Minibinder variants against the cell wall synthesis protein Wag31

Target, Wag31 from Pseudonocardiaceae: MPVTAFEARTRQFDRAPIGARGYHEPAVDAFLERVAATLDGDDDLSVSDVHNVAFAKAPLSKRGYDPAAVDAFLRDVEGTLAGLSQSSGYYIAPALEHTHNRKPLWRRR

Starting minibinder, 81 residues: SEKEYEKAIARTLARALIEYAASHGGEAAEELMEVLRKVEASPSEEALDILTDLKKALRDAGESKFSDVFKKFAKKFKAIQ

Predicted structure:
């Protein structure tokens, strides 16, 4: 299932296992707000941005988000953005969309 | 730098939370937006912890409780100014 902007804004993660330092929670939260904005068309994160993102570890007094859970979600985000990029590429050469969306066209303007 | 990284995080969260408050509206939302604009303009490490807690509180709260959350967190941000 593609990730939605609502899902990116509301996704909760388990805390890191005891004895491990998780990802710094505000860093993850801020990045996912950018993901949500990108999915809404208000920001421009790329597949590469998601693939390469790195988060500081949480302070020792905090456990942070479980890195495995965050990484798994980011793989889903990466796949979602990659699908949109392919659709945009096909839409620039709009064979499928042209055939399918002859009417109504008002959303395209 | 690490300091600029922390500031960027805080600005992003503050901006997103301003939009959350604006979409709800009301006097409590306006009060929170006012203090969040100050946080966005001059972020701090203390504000970052409060921003994280606010986001979690909004995720946990039902929409009918958002005004209570907005009032609570507006006070928290004022206390560190």
């Amino acid at each position: 299932m593609p990730v939605t902007a609502f899902e990116a804004r509301t996704r909760q993660f388990d805390r890191a296992p005891i004895g491990a330092r998780g990802y710094h929670e505000p860093a993850v939260d801020a990045f996912l707000e950018r993901v949500a904005a990108t999915l809404d068309g208000d920001d421009d994160l790329s597949v590469s941005d998601v693939h390469n993102v790195a988060f500081a570890k949480a302070p020792l007094s905090k456990r942070g988000y479980d890195p495995a859970a965050v990484d798994a979600f980011l793989r889903d985000v990466e796949g979602t953005l990659a699908g949109l990029s392919q659709s945009s590429g096909y839409y620039i050469a709009p064979a499928l969309e042209h055939t399918h969306n002859r009417k109504p066209l008002w959303r395209r303007r | 730098s690490e300091k600029e990284y922390e500031k960027a995080i805080a600005r992003t969260l503050a901006r997103a939370l301003i939009e959350y408050a604006a979409s709800h509206g009301g006097e409590a939302a306006e009060e929170l937006m006012e203090v969040l604009r100050k946080v966005e303009a001059s972020p701090s490490e203390e504000a970052l912890d409060i921003l994280t807690d606010l986001k979690k509180a909004l995720r946990d709260a039902g929409e009918s409780k958002f005004s209570d959350v907005f009032k609570k967190f507006a006070k928290k941000f004022k206390a560190i100014q």

The site on Wag31 centred on a helical stretch from Pro26 to Arg34, where the small nonpolar side chains of Pro26, Ala27 and Ala30 lay beside the acidic Asp29 and Glu33. It also took in target Arg9 and Thr10 on another helix, along with nearby loop residues such as Gln12. The binder met this surface with its helices 1 and 3. Every structure and effect reported here came from computational prediction rather than measurement. Each variant was made from the incumbent, the best design up to that point, and compared with it.

K56Y replaced a lysine on binder helix 3 that formed a salt bridge with target Glu25. The substitution was predicted to weaken binding greatly, and the starting design remained the incumbent. The variant could not be placed reliably on the target. Tyrosine has no positive charge to offer Glu25, so the lost pairing was a plausible cause, although the ring may also have fitted poorly.

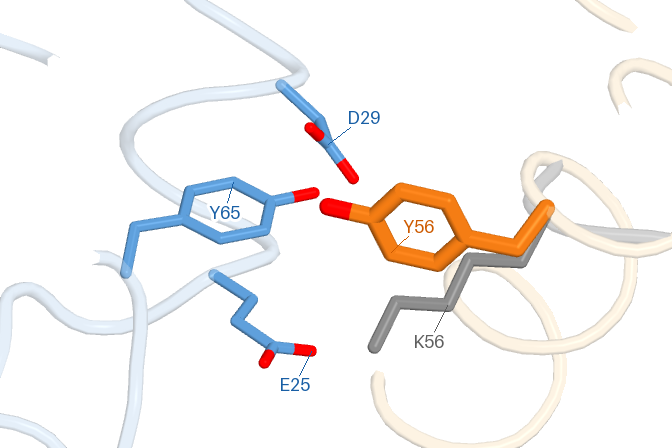
K56Y overlaid on the incumbent's pose, with the old side chain in gray, the new one in orange, and target Glu25, Asp29 and Tyr65 in blue. Dashes in these pictures mark polar contacts in a single prediction; only those that persist from model to model count as bonds in the text.

K55R changed the neighbouring lysine, which hydrogen-bonded to the backbone of target Arg9, lay against Asp29 and Glu33, and formed a salt bridge with Glu33. It appeared highly beneficial to predicted binding, and the variant became the incumbent. Arg55 kept those contacts and added a hydrogen bond to the backbone of target Ala8 and a salt bridge with Asp29. Elsewhere, binder Asp49 paired with target Lys62, while binder Arg59 gained contact with target Gln12 and gave up its own bridge to Asp29. Arginine's broad guanidinium group can donate hydrogen bonds in several directions, which probably let it engage the backbone and both acids at once.

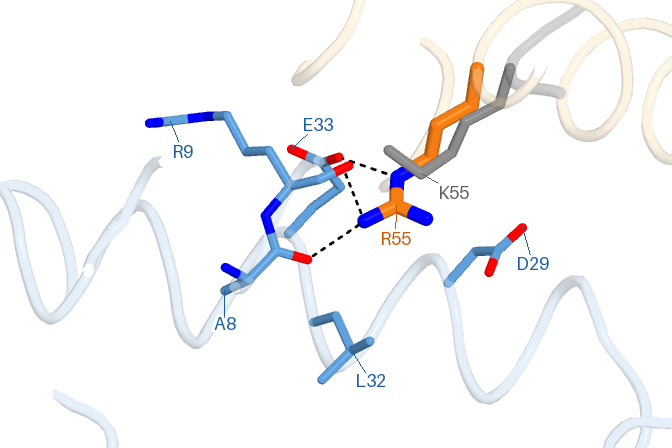
K55R with target Ala8, Arg9, Asp29, Leu32 and Glu33.

R55L put leucine at the same position, in place of the arginine that linked the target backbone with Asp29 and Glu33. This variant's modelled grip was far looser, so Arg55 stayed. Leu55 touched only target Asp29. Binder Arg59 picked up bonds to the backbone of target Arg9 and to Asp29, but left Thr10 and Gln12. That shift apparently could not compensate for a nonpolar side chain among so many polar groups.

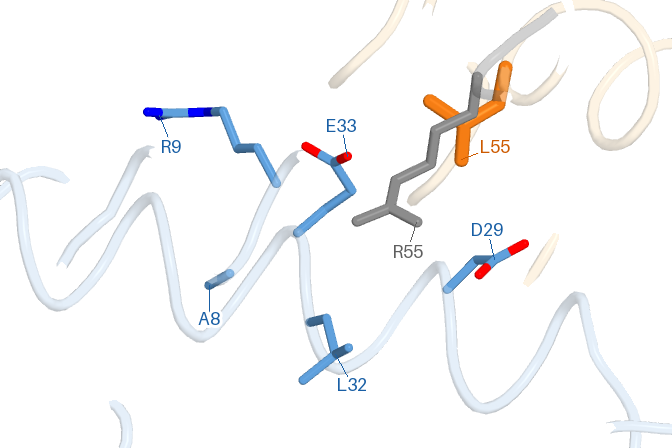
R55L with target Ala8, Arg9, Asp29, Leu32 and Glu33.

S23K altered a serine on binder helix 1 that had no consistent contact with the target. The computed verdict was neutral for binding, and the substitution was not kept. Lys23 sat near the similarly charged target Arg9, and binder Tyr20 came to rest against that arginine. Repulsion and added contact may have cancelled, or both may have mattered little.

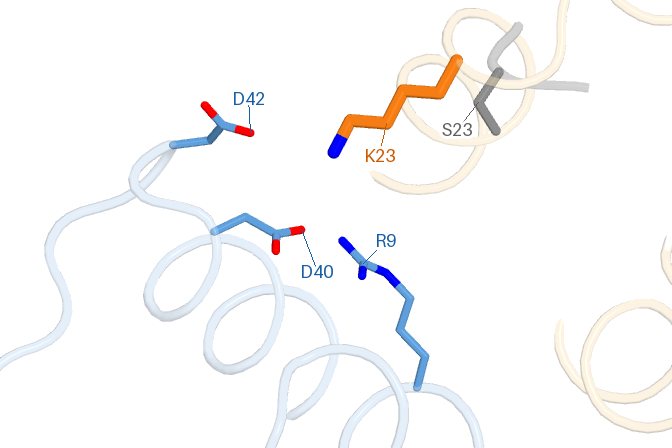
S23K with target Arg9, Asp40 and Asp42.

T12W exchanged a helix 1 threonine, which rested on target Ala30, for tryptophan. The prediction was that it weakened binding severely, and Thr12 was retained. No dependable bound arrangement emerged. A threonine touching an alanine suggested closely spaced helices, probably with too little room between them for an indole ring.

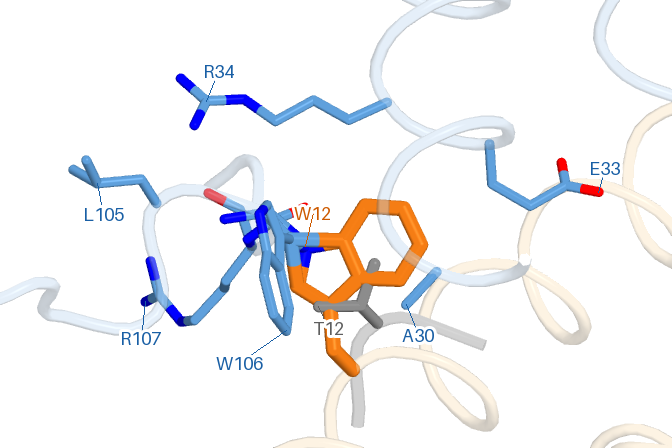
T12W with target Ala30, Glu33, Arg34 and Leu105 to Arg107.

I9Y changed the binder isoleucine one turn earlier, which lay against target Pro26 and Ala27 in the incumbent. It appeared strongly detrimental to modelled binding and was dropped. The variant's position on the target was uncertain. Isoleucine likely suited this small nonpolar patch better than a longer, flat side chain with a polar tip.

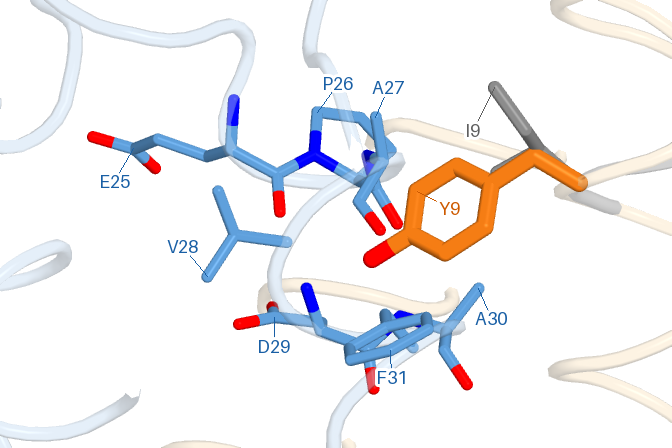
I9Y overlaid on the incumbent's pose, with target Glu25 to Phe31.

L13F placed phenylalanine on helix 1 where leucine contacted target Pro26, Asp29 and Ala30. The predicted hold on the target was much looser than before, and the incumbent stood. The complex was too uncertain for new contacts to be assigned. Since both residues are hydrophobic, the size and rigid shape of the ring were the likelier problem.

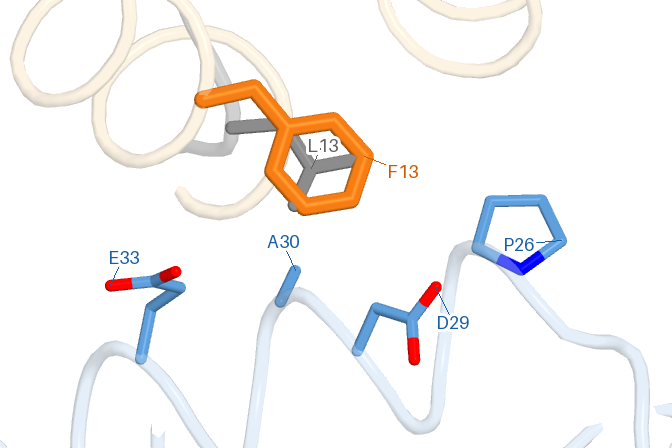
L13F with target Pro26, Asp29, Ala30 and Glu33.

R59E reversed the charge of a helix 3 arginine that leaned on target Thr10 and Gln12. The change was computed to be severely destabilizing for binding, so Arg59 remained. The variant found no convincing placement. Glutamate is shorter and may have lost those contacts, while also bringing negative charge toward a surface that already carried target Asp29.

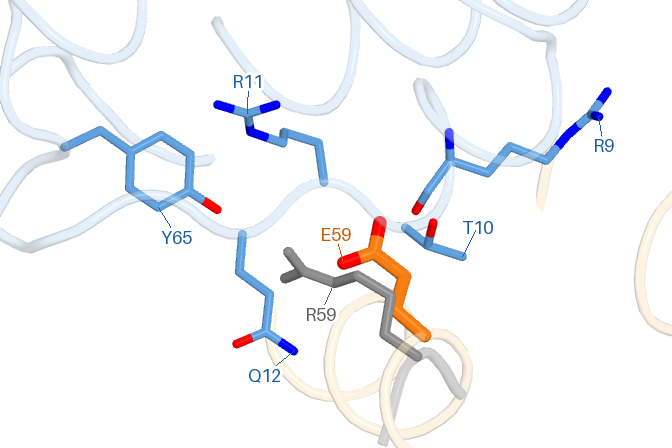
R59E overlaid on the incumbent's pose, with target Arg9, Thr10, Arg11, Gln12 and Tyr65.

Y20R replaced a helix 1 tyrosine that made no lasting target contact in the incumbent. It was predicted to strengthen binding, and the new incumbent carried both K55R and Y20R. Arg20 formed a salt bridge with target Glu33 and lay against target Arg9, while binder Thr12 gained contact with target Arg34. The new bridge presumably outweighed the cost of bringing like charges together, a cost that can be modest for arginines when an acid is close by.

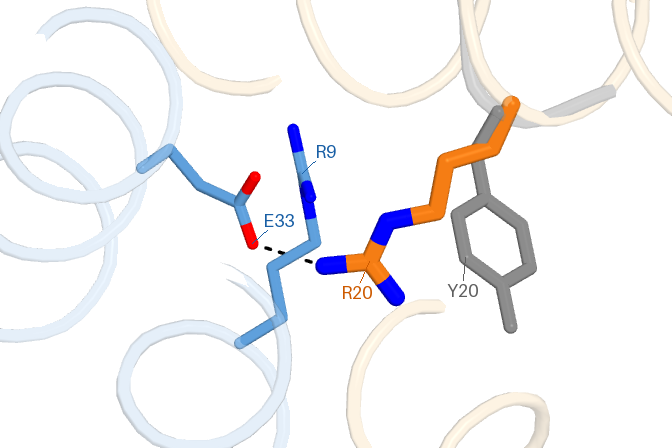
Y20R with target Arg9 and Glu33.

A16R introduced arginine one turn back along helix 1, where alanine touched target Glu33. It appeared inconsequential for predicted binding, and Ala16 was kept. Arg16 still touched Glu33, reached target Ala37 and Asp43, and formed a salt bridge with Asp43, but it also approached target Arg34. Repulsion there, or the cost of ordering a long flexible side chain, may have offset the extra contacts.

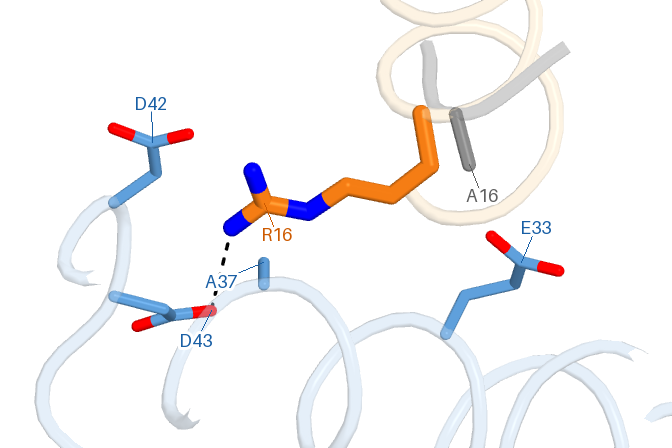
A16R with target Glu33, Ala37, Asp42 and Asp43.

L13A shortened binder Leu13, which in this incumbent sat against target Asp29 and Ala30. The variant's computed grip was far looser, and it was set aside. No trustworthy binding mode was obtained. Alanine probably left a gap between the helices, which together with the phenylalanine result suggested a need for a side chain close to leucine in size.

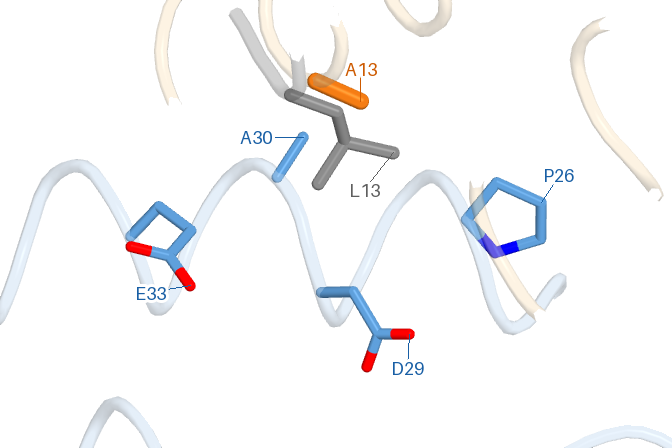
L13A with target Pro26, Asp29, Ala30 and Glu33.

E2Q removed a negative charge at the start of binder helix 1, from a glutamate with no regular partner on the target. The predicted effect on binding was neutral, and the incumbent was unchanged. Gln2 found no regular partner either, so the position probably lay too far outside the interface for its charge to matter.

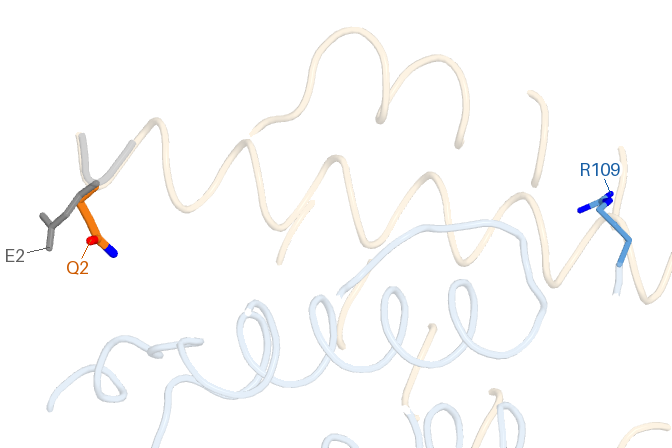
E2Q with target Arg109.

R20W put tryptophan in place of the binder arginine that paired with target Glu33 and rested on Arg9. Binding was predicted to weaken sharply, and Arg20 stayed. Trp20 only grazed Glu33, and a hydrogen bond gained between binder Asp60 and target Gln12 did not rescue the variant. With both tyrosine and tryptophan ranking below arginine, this position seemed to reward a charge partner for Glu33 over aromatic surface.

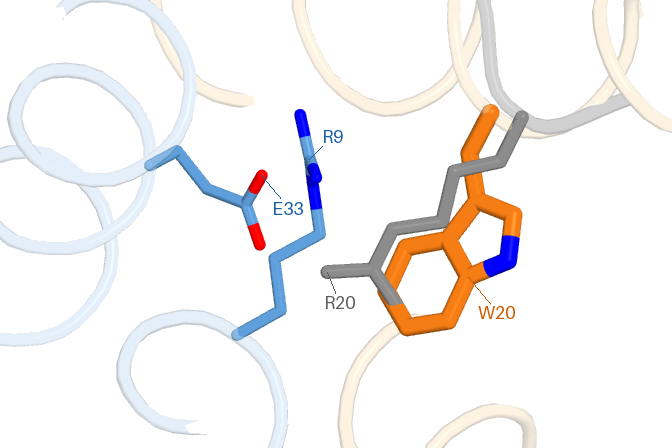
R20W with target Arg9 and Glu33.

T52Y enlarged a helix 3 threonine that made only glancing contact with target Pro26 and Asp29. It appeared very detrimental to computed binding and was not carried forward. How the variant would sit on the target could not be established. The threonine may have occupied a narrow space in which a tyrosine ring would push the two proteins apart.

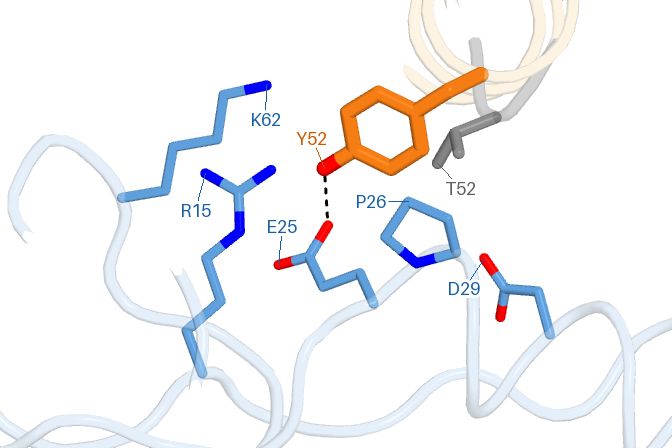
T52Y with target Arg15, Glu25, Pro26, Asp29 and Lys62.

T52A trimmed the same threonine, removing its hydroxyl and a methyl group from beside target Pro26 and Asp29. The modelled grip was about as tight as before, so Thr52 remained. Ala52 settled against Pro26. The two substitutions at this position together suggested that a small size mattered and the hydroxyl contributed little.

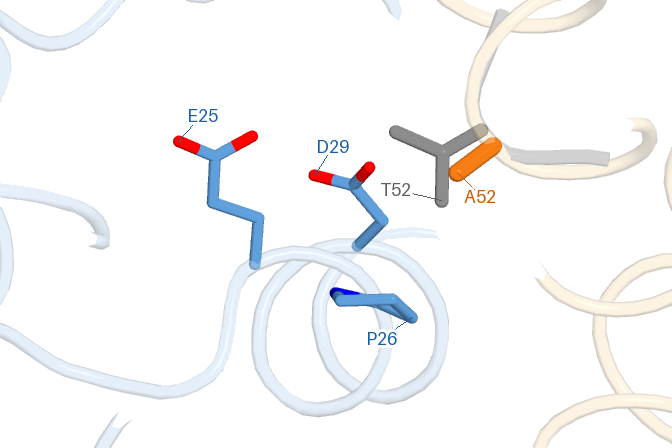
T52A with target Glu25, Pro26 and Asp29.

L13K introduced a positive charge where binder Leu13 met target Asp29 and Ala30. The computed verdict was strongly destabilizing for binding, and leucine was retained. The variant had no reliable bound structure, so there was no evidence of a salt bridge with Asp29. Lysine would probably have buried a charge while replacing leucine's packing poorly. Taken with phenylalanine and alanine, it pointed to a need for both nonpolar character and a particular shape.

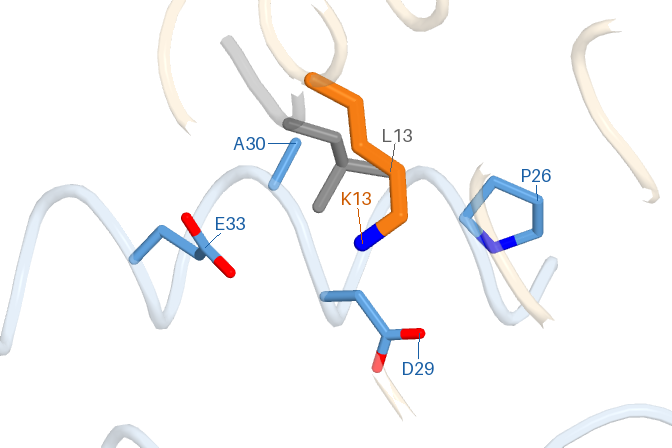
L13K with target Pro26, Asp29, Ala30 and Glu33.

L17M exchanged a helix 1 leucine, which had no persistent target contact, for methionine. It was predicted to strengthen binding, and the variant became the incumbent. Met17 lay against target Glu33. Its longer, unbranched side chain probably reached a surface that leucine could not, while keeping the position nonpolar.

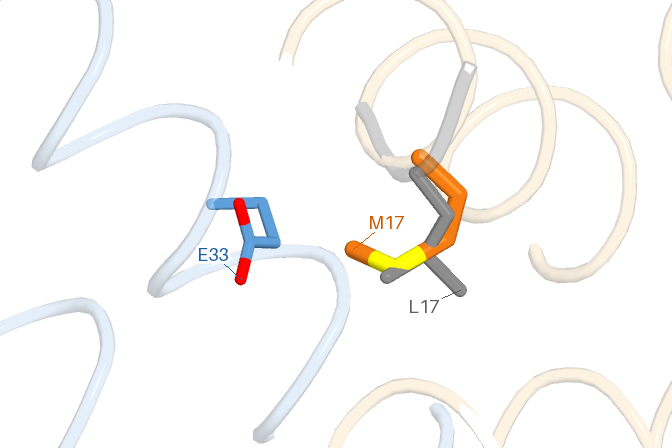
L17M with target Glu33.

The best design overall carried L17M, Y20R and K55R. Its interface was modelled with confidence, and its predicted binding was far better than that of the start.

Final sequence: SEKEYEKAIARTLARAMIERAASHGGEAAEELMEVLRKVEASPSEEALDILTDLRKALRDAGESKFSDVFKKFAKKFKAIQ

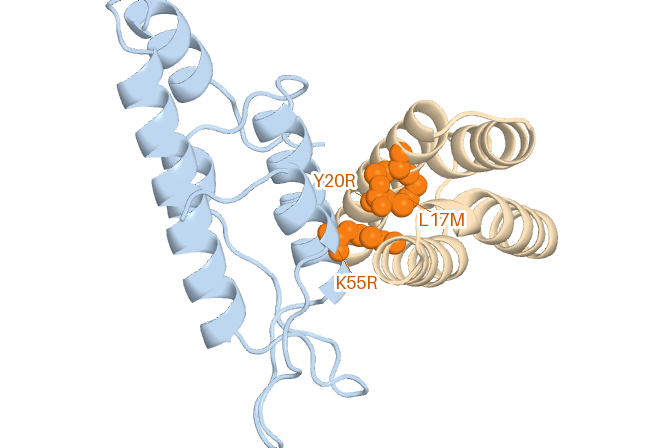
The whole final complex, with Wag31 in pale blue, the binder in pale orange, and the side chains changed by L17M, Y20R and K55R as orange spheres.

The predictions favored a binder that combined close nonpolar packing with well-placed positive charge. On binder helix 1, Ile9, Thr12 and Leu13 covered the target patch of Pro26, Ala27 and Ala30, and leucine was strongly preferred at position 13 over every alternative tried. Further along, binder Ala16, Met17 and Arg20 gathered around target Glu33, with a flexible nonpolar residue favored at 17 and arginine at 20. On helix 3, arginine was preferred at 55, where it joined target Asp29 and Glu33 to the backbone of Ala8 and Arg9. The predictions also supported keeping binder Lys56 and Arg59, and a small residue at 52. Binder Tyr5, Glu6, Leu48 and Asp49 contacted target Ala56, His24, Pro26 and Lys62 respectively, but were never varied, so their importance remained unknown.

The changes to avoid, according to the predictions, were aromatic rings at binder positions 9, 12, 13, 20, 52 and 56, a very small or charged residue at 13, a nonpolar residue at 55, and an acid at 59. Added positive charge at 16 or 23 brought no predicted gain, and arginine was favored as a new residue only where it reached target Asp29 or Glu33.